# Designing a minibinder against holo-ACP synthase

The starting design is a 92-residue minibinder that lays its second and third helices across the strands of its target, holo-ACP synthase from Balneatrix alpica. All structures and binding effects here are computed, and none is measured.

Target sequence: MIIGIGTDLVEIARIEAVLTRTANRFARKILADAEWALFEQSSQPAAWLAKRWAAKEACAKALGTGVAQGISLTHMQVFNDELGAPYLQLVDRAMEIAQSKGINQWHLSLADEQAYALAFVVMSRNPSVQAQS

Starting design: SKKIRKALDKIEKAMKKIGKLLDKKDPPDLDPVEARFRKVAKMFRKLVKAMEEADLSPEIEKEFEKALFAMLKKFESLGKRLAKIAAKKMFQ

Folding the sequences together gives this model.
């Protein structure tokens, strides 16, 4: 059963402007320590970060809270599998809220865009599947 | 269940309108199209909440979830089209 959905569409130039103005302070608020090495390896930091921002905003909307109620952007972490596909991990307060709603499965889709980052998150309660972490 | 079907139909109609605007050879200012896209996203969230709050039989719930999943895939494709066209307009 689908419990929540979220989408976010972010102009990459907006993220680039914030990075230029604030150096890495903005990125440090968005990224968990586990994500930081991936950011440092990126040849396109504004586009890379825009995708993560969009993914985390979409995730917060799918949880039904937005970035509120004790949820931090660092609680919603984005990684890539061996084939390069993005996936989402929830920790701390974000995981607590997901569990309280019976959410045990989620899917993340990121668009490969030049000017915009687009993210889709779908969260589900599936009794046949163990919770993701 | 009649309320949920009506909501699905409204969402499909709204997505078709976005698609028609994006199909124009020289598409208009994209700000109104992006606003429509964000409104459809809100409609999906409201629908999901309504489905959760409805006491649907398992058979009806599965039917609506299948329809919802199919429509979400179409909506994702529509968002990718919007982002692609927006990128092209930046370079014109």
């Amino acid at each position: 059963m689908i419990i929540g959905i979220g989408t976010d569409l972010v102009e990459i130039a907006r993220i680039e402007a914030v990075l230029t103005r604030t150096a890495n302070r903005f990125a440090r608020k968005i990224l968990a320590d586990a994500e930081w090495a991936l950011f440092e390896q990126s040849s396109q930091p504004a586009a890379w970060l825009a995708k993560r921002w969009a993914a985390k905003e979409a995730c917060a909307k799918a949880l039904g809270t937005g970035v509120a109620q004790g949820i931090s952007l660092t609680h919603m972490q984005v990684f890539n599998d061996e084939l390069g596909a993005p996936y989402l991990q929830l920790v701390d307060r974000a995981m607590e809220i997901a569990q309280s709603k019976g959410i045990n499965q989620w899917h993340l889709s990121l668009a490969d865009e030049q000017a915009y980052a687009l993210a889709f998150v779908v969260m589900s309660r599936n009794p046949s599947v163990q919770a993701q972490s | 269940s009649k309320k949920i079907r009506k909501a699905l139909d409204k969402i499909e109609k709204a997505m078709k309108k976005i698609g028609k605007l994006l199909d124009k050879k020289d598409p208009p200012d994209l700000d109104p199209v992006e606003a429509r896209f964000r409104k459809v996203a809100k409609m999906f969230r409201k629908l999901v909440k309504a489905m959760e709050e409805a006491d649907l039989s398992p058979e009806i719930e599965k039917e609506f979830e299948k329809a919802l999943f199919a429509m979400l895939k179409k909506f994702e494709s529509l968002g990718k089209r919007l982002a692609k066209i927006a990128a092209k307009k930046m370079f014109q």

At one end, binder E52, E61 and E65 surround target M1. In the middle, binder V48, L68 and L72 cover the patch around target I2 and I5, while binder F37 and F75 meet target L118 and F120. At the far end, binder E34, A83 and A86 flank the target's E113 to Y116 turn. Each variant is compared with the parent sequence, the best design up to that point.

## F44->V + R45->H + F75->V + A83->F

The prediction is that F44->V + R45->H + F75->V + A83->F weakens binding. In the parent sequence, R45 lies against target I5 and K61, F75 against target F120 and A83 against target E113, while F44 grazes target I5. The variant cannot be placed reliably, so its contacts are unknown and no single substitution takes the blame.

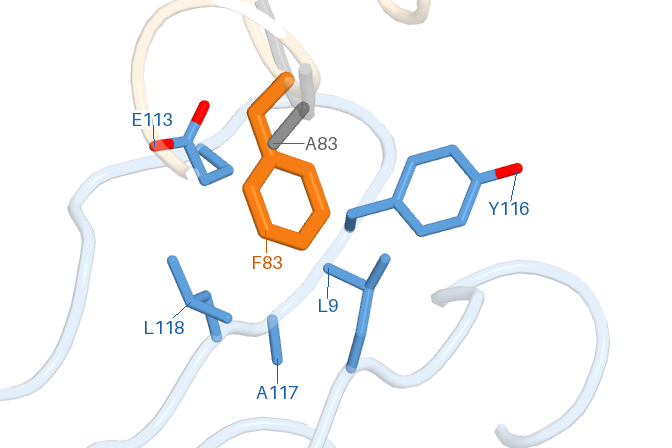
A83->F overlaid on the earlier design's pose near target L9, E113 and Y116, with the old side chain gray, the new one orange and target residues blue. Dashes in these pictures mark polar contacts in a single prediction; the text goes by what most predictions agree on, which may be fewer bonds.

## A87->T

For A87->T, the predicted verdict is a greatly improved binder. On helix 3, alanine only brushes target Q114 and A115. Threonine rests against target A115 and hydrogen-bonds to its backbone, so a small hydroxyl-bearing side chain seems to anchor this loop. T87 is carried forward.

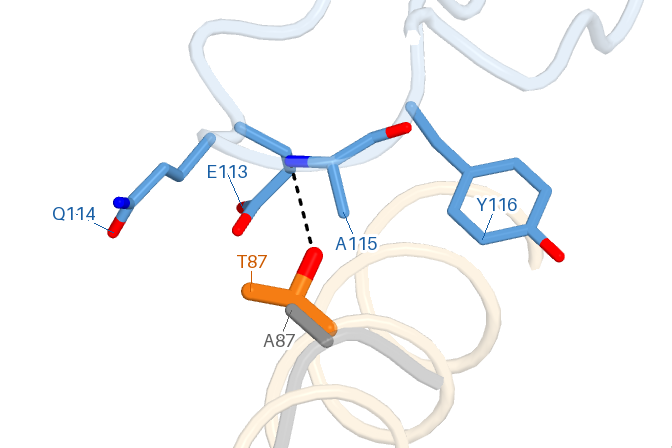
A87->T beside target E113, Q114, A115 and Y116.

## G79->M

G79->M has an unfavorable computed effect on binding. This helix 3 glycine has only faint contact with target L118. Methionine reaches target T7, but binder F37 and F75 both leave target F120, although binder L72 picks it up. The added bulk probably disturbs a close fit between helix and strands.

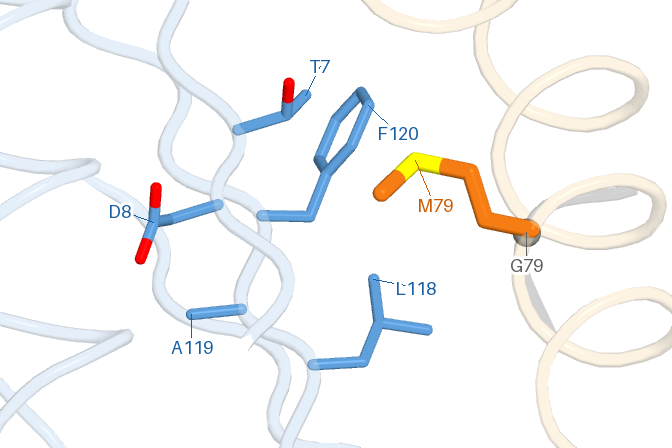
G79->M among target T7, L118 and F120.

## G79->F

Of the parent sequence and the G79->F variant, the better predicted binder is the parent, by far. The ring makes fuller contact with target L118, yet binder F37, T87 and M90 lose target F120, A115 and E11, respectively. Together with the methionine result, this suggests little room at position 79.

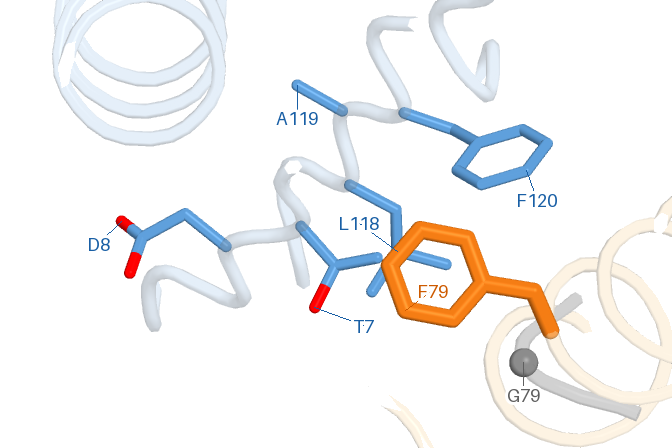
G79->F among target T7, L118 and F120.

## E34->M + R38->P + F75->Q + M90->V

Taken as a whole, E34->M + R38->P + F75->Q + M90->V is expected to bind far less tightly than the parent sequence. M34 keeps target L9 and adds Y116, but P38 loses arginine's hydrogen bond to the target L9 backbone. Q75 only skims target F120, and V90 keeps target A115 while losing E11. Proline may also distort helix 2, though these effects cannot be separated.

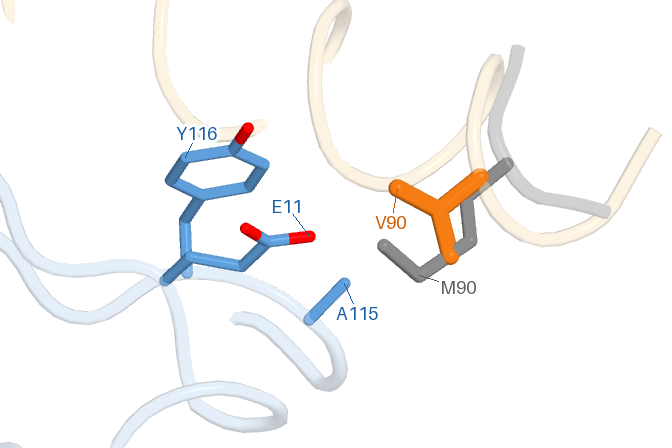
M90->V near target E11, A115 and Y116.

## T87->Y

The expectation is that T87->Y greatly weakens binding. Threonine's hydrogen bond to the target A115 backbone is given up, and no dependable binding arrangement emerges. Tyrosine also has a hydroxyl, but its long ring probably cannot put it in the same place.

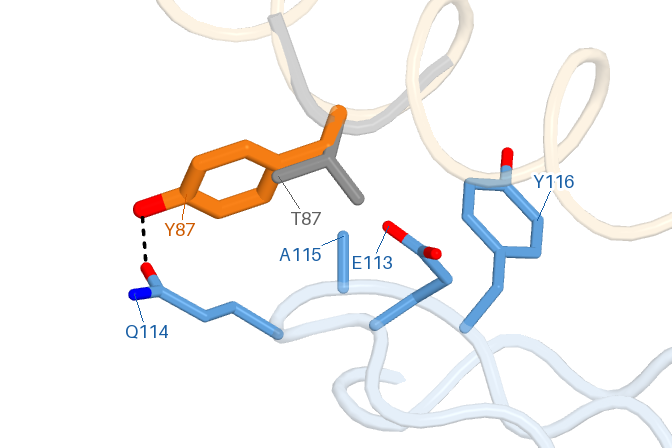
T87->Y beside target Q114, A115 and Y116.

## L72->G

For L72->G, the computed verdict is a severely impaired binder. Leucine on helix 3 covers target I5, and without it the binder's placement is uncertain. Glycine likely leaves a hole in the hydrophobic interface and may loosen the helix.

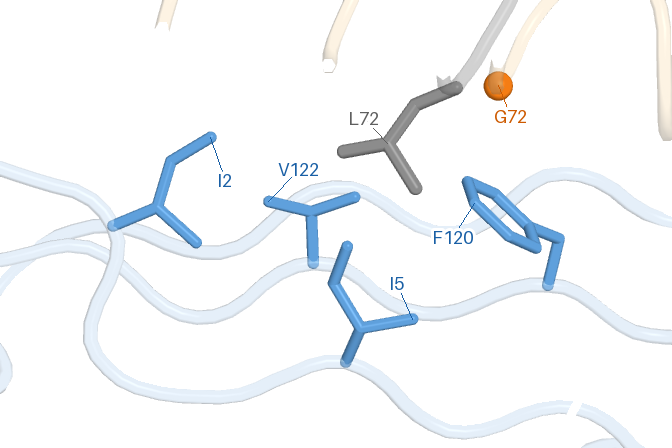
L72->G facing target I2, I5, F120 and V122.

## E61->Y + F69->Q + F75->Y + K84->L

The modelled effect of E61->Y + F69->Q + F75->Y + K84->L on binding is unfavorable. Y61 keeps target M1 and adds a hydrogen bond to the target I2 backbone, Y75 touches target T7 as well as F120, and L84 stays on target E113. However, Q69 largely lets go of target I2, and binder F37 and E52 lose target F120 and M1. The lost packing may outweigh the gains.

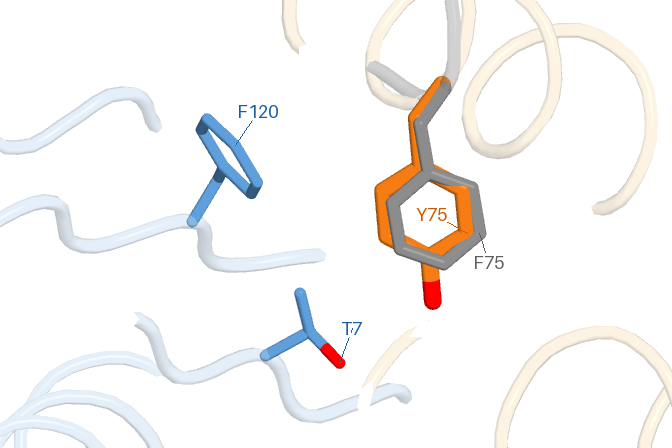
F75->Y next to target T7 and F120.

## F44->L + F69->R + L72->E + L82->V

Between the parent sequence and F44->L + F69->R + L72->E + L82->V, the predictions strongly favor the parent. There, F44 and L72 touch target I5, F69 touches target I2 and L82 touches target L9. The variant has no trustworthy bound structure. Placing charges over the target's isoleucines is a plausible cause, though not an isolated one.

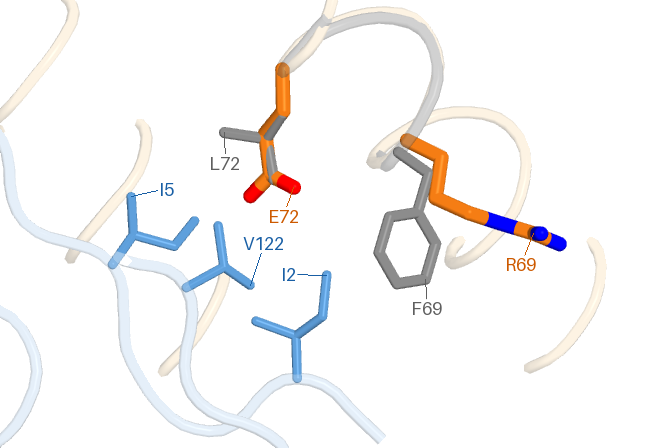
L72->E + F69->R overlaid on the earlier design's pose, with target I2, I5 and V122.

## E65->D

Taken alone, E65->D is predicted to bind more tightly than the parent sequence. Glutamate on helix 3 hydrogen-bonds to the backbone of target M1 and I2; aspartate keeps the I2 bond and still touches M1. Binder R45 gains target K61, while binder E52 loses target M1. The shorter acid may fit better, but the contacts do not clearly explain the gain. D65 is carried forward.

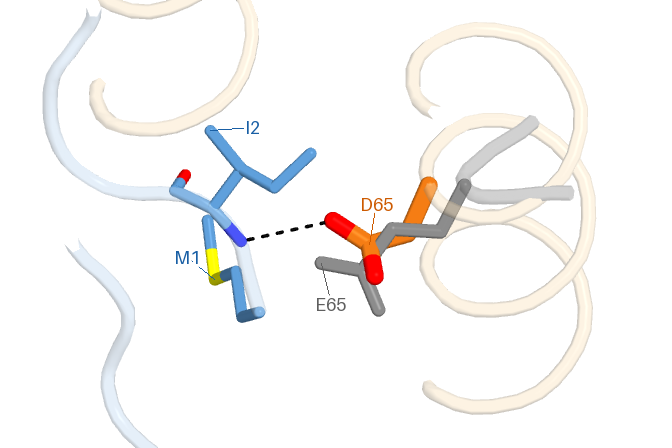
E65->D beside target M1 and I2.

## L82->M

The prediction is that L82->M leaves binding about unchanged. Leucine on helix 3 rests on target L9, which methionine only grazes. Binder L30 gains target Y116 as binder R45 loses target K61, perhaps an even trade. The parent sequence keeps L82.

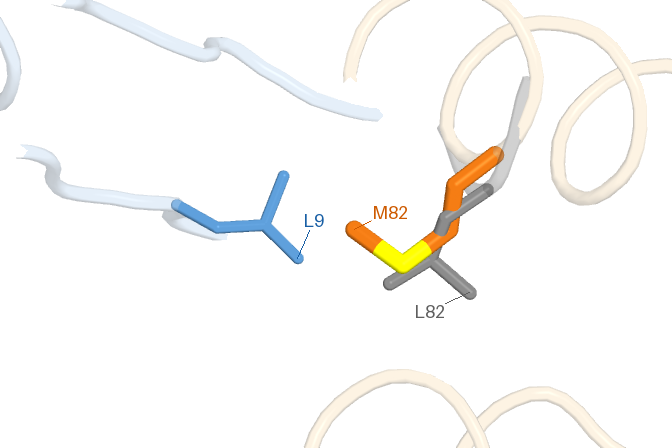
L82->M next to target L9.

## A41->G + F44->L

For A41->G + F44->L, the modelled verdict is an improved binder. These helix 2 positions keep their contacts, 41 faintly with target T7 and 44 with target I5. Elsewhere, binder E52 regains target M1, binder F75 reaches target T7, and binder T87 trades packing against target A115 for a hydrogen bond to the target Q114 backbone. Smaller side chains may let the helices settle differently. Both substitutions are carried forward, and neither can be credited alone.

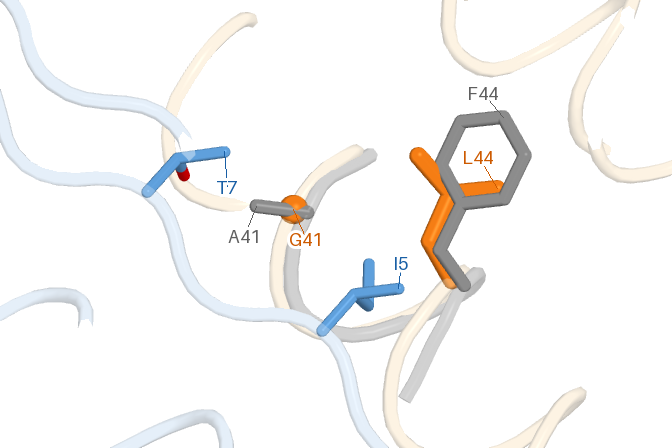
A41->G + F44->L facing target I5 and T7.

## L72->R + F91->P

L72->R + F91->P has a strongly unfavorable predicted effect on binding. Position 72 shifts from target I5 to V122, and binder L44 also loses I5, although binder L68 gains it. P91 gives up phenylalanine's contact with target Q114. As with glycine and glutamate at 72, the result fits a need for a hydrophobic side chain there, though proline may contribute.

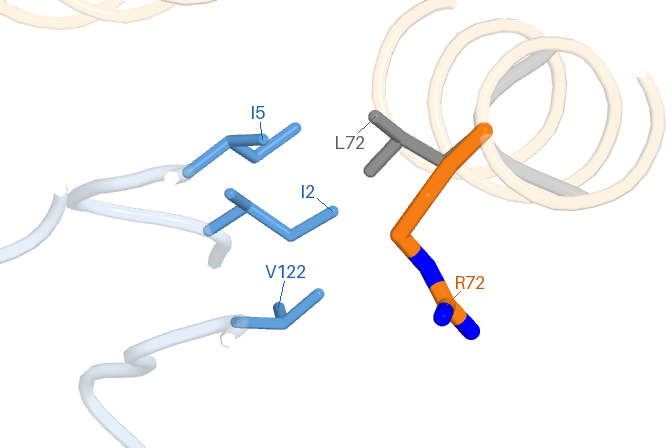
L72->R among target I2, I5 and V122.

## E61->I + D65->L + F69->Y + T87->I

Of the parent sequence and E61->I + D65->L + F69->Y + T87->I, the parent is computed to bind far better. Its E61 touches target M1 and its F69 brushes target I2, while D65 and T87 hydrogen-bond to target backbone at opposite ends of the site. The variant's position is unresolved, but leucine and isoleucine side chains cannot make those bonds, which may explain the loss.

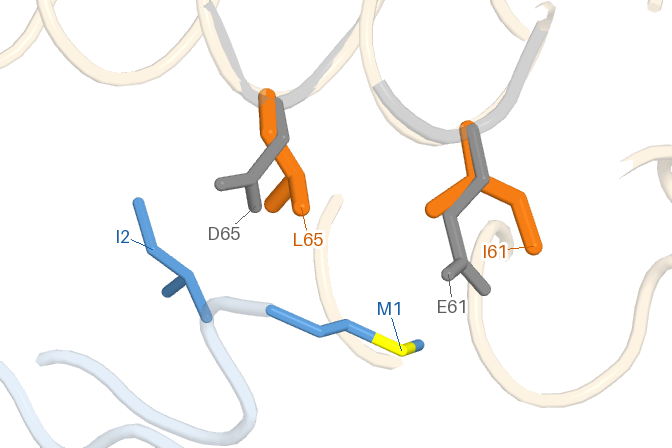
E61->I + D65->L beside target M1 and I2.

## E34->Y + R45->G + L68->D + E76->D

As a set, E34->Y + R45->G + L68->D + E76->D is expected to bind much less tightly than the parent sequence. It alters the side chains that hydrogen-bond to target Y116 and S109, removes the arginine lying over target I5 and K61, and puts a charge where leucine meets target I2. No reliable complex is obtained, so any of these could be responsible.

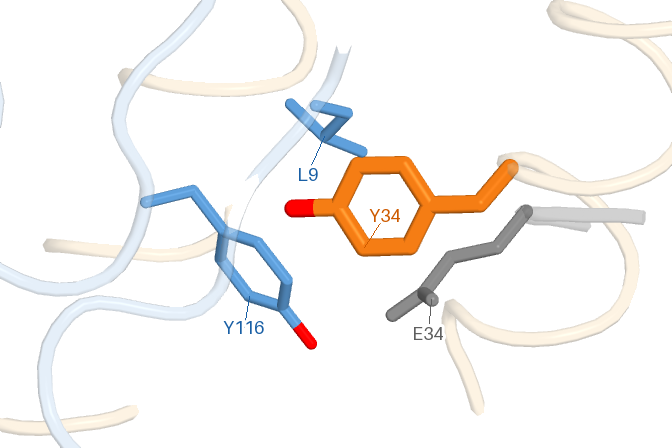
E34->Y near target L9 and Y116.

## D65->I + K84->H

The expectation is that D65->I + K84->H sharply weakens binding. In the parent sequence, D65 bonds to the target I2 backbone and K84 leans on target E113; the variant's contacts cannot be assigned. Both variants with a hydrophobic residue at 65 fare badly, which suggests a polar group matters there, although neither tests it alone.

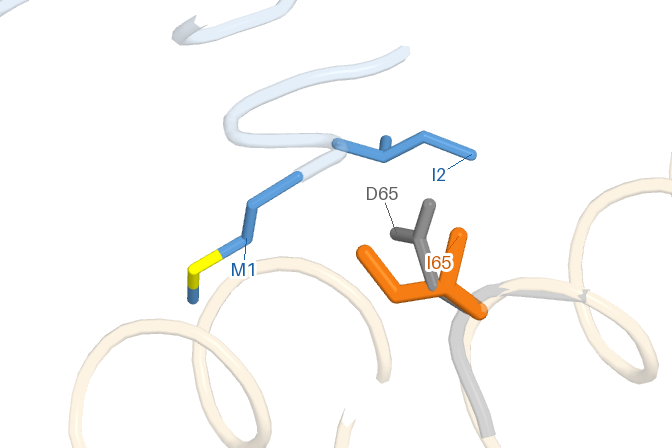
D65->I overlaid on the earlier design's pose, with target M1 and I2.

## R38->H

For R38->H, the predicted verdict is a roughly equivalent binder. Arginine on helix 2 forms a salt bridge with target D8 and a hydrogen bond to the target L9 backbone, whereas histidine simply lies against L9. Binder F37 moves from target L118 to L9, and binder L44 loses target I5. Packing can apparently stand in for these polar contacts. The parent sequence is unchanged.

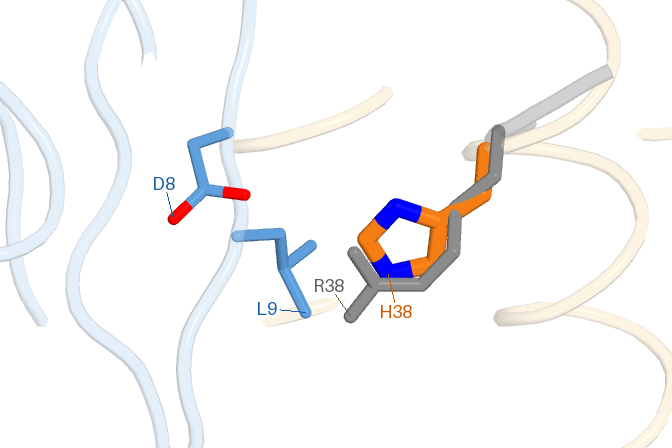
R38->H beside target D8 and L9.

## R38->H + F75->L + L82->M + A83->M

The computed effect of R38->H + F75->L + L82->M + A83->M on binding is favorable. Where A83 touches only target E113, M83 extends among target L9, A111, D112, E113, Y116, A117 and L118. M82 meets target L9 and Y116, H38 again trades polar bonds for contact with target L9, and L75 keeps target F120 but leaves T7.

R38->H and L82->M are each about neutral alone, so filling this pocket with a flexible methionine is a plausible source of the gain. No variant separates that from F75->L or a joint effect. All four substitutions are kept.

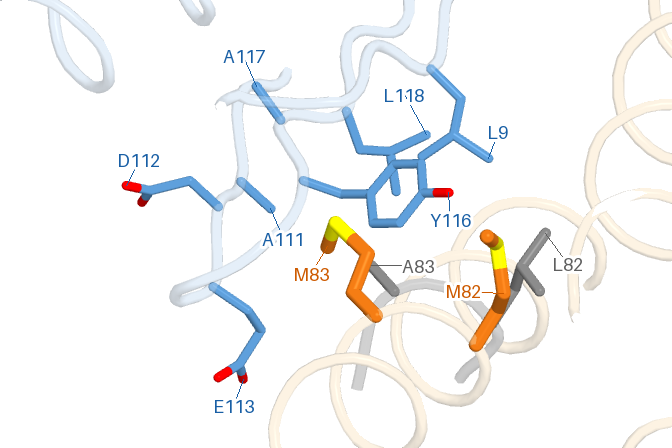
L82->M + A83->M among target L9, A111, E113, Y116 and L118.

## The resulting design

The best design overall carries R38->H + A41->G + F44->L + E65->D + F75->L + L82->M + A83->M + A87->T. It is predicted to bind far better than the start, with a confidently modelled interface.

Final sequence: SKKIRKALDKIEKAMKKIGKLLDKKDPPDLDPVEARFHKVGKMLRKLVKAMEEADLSPEIEKEFDKALFAMLKKLESLGKRMMKIATKKMFQ

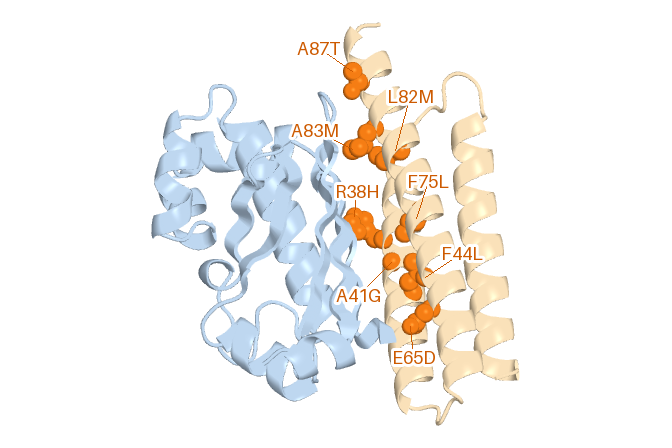
The whole final complex, with the target pale blue, the binder pale orange and side chains that differ from the start as orange spheres.

## What this target wants from a binder

The predictions favor a hydrophobic middle with backbone hydrogen bonds at both ends. Binder L44, V48, L68, F69 and L72 cover the patch around target I2 and I5, while binder F37 and L75 cover target F120. At one end, aspartate at binder 65 suits target M1 and I2 better than glutamate. At the other, threonine at binder 87 bonds to the target's Q114 and A115 loop and gives the clearest single gain.

Bulk is favored only where there appears to be room. Methionine at binder 83 fills the pocket between target L9, Y116 and L118, while smaller residues suit binder 41 and 44, though both findings come from combined substitutions. Binder 38 accepts arginine or histidine, and 82 leucine or methionine.

The predictions disfavor large side chains at binder 79, tyrosine at 87 and removal of the leucine at 72. With less certainty, they also disfavor charges over the target's isoleucines, hydrophobic residues at binder 65 and prolines in the contacting helices.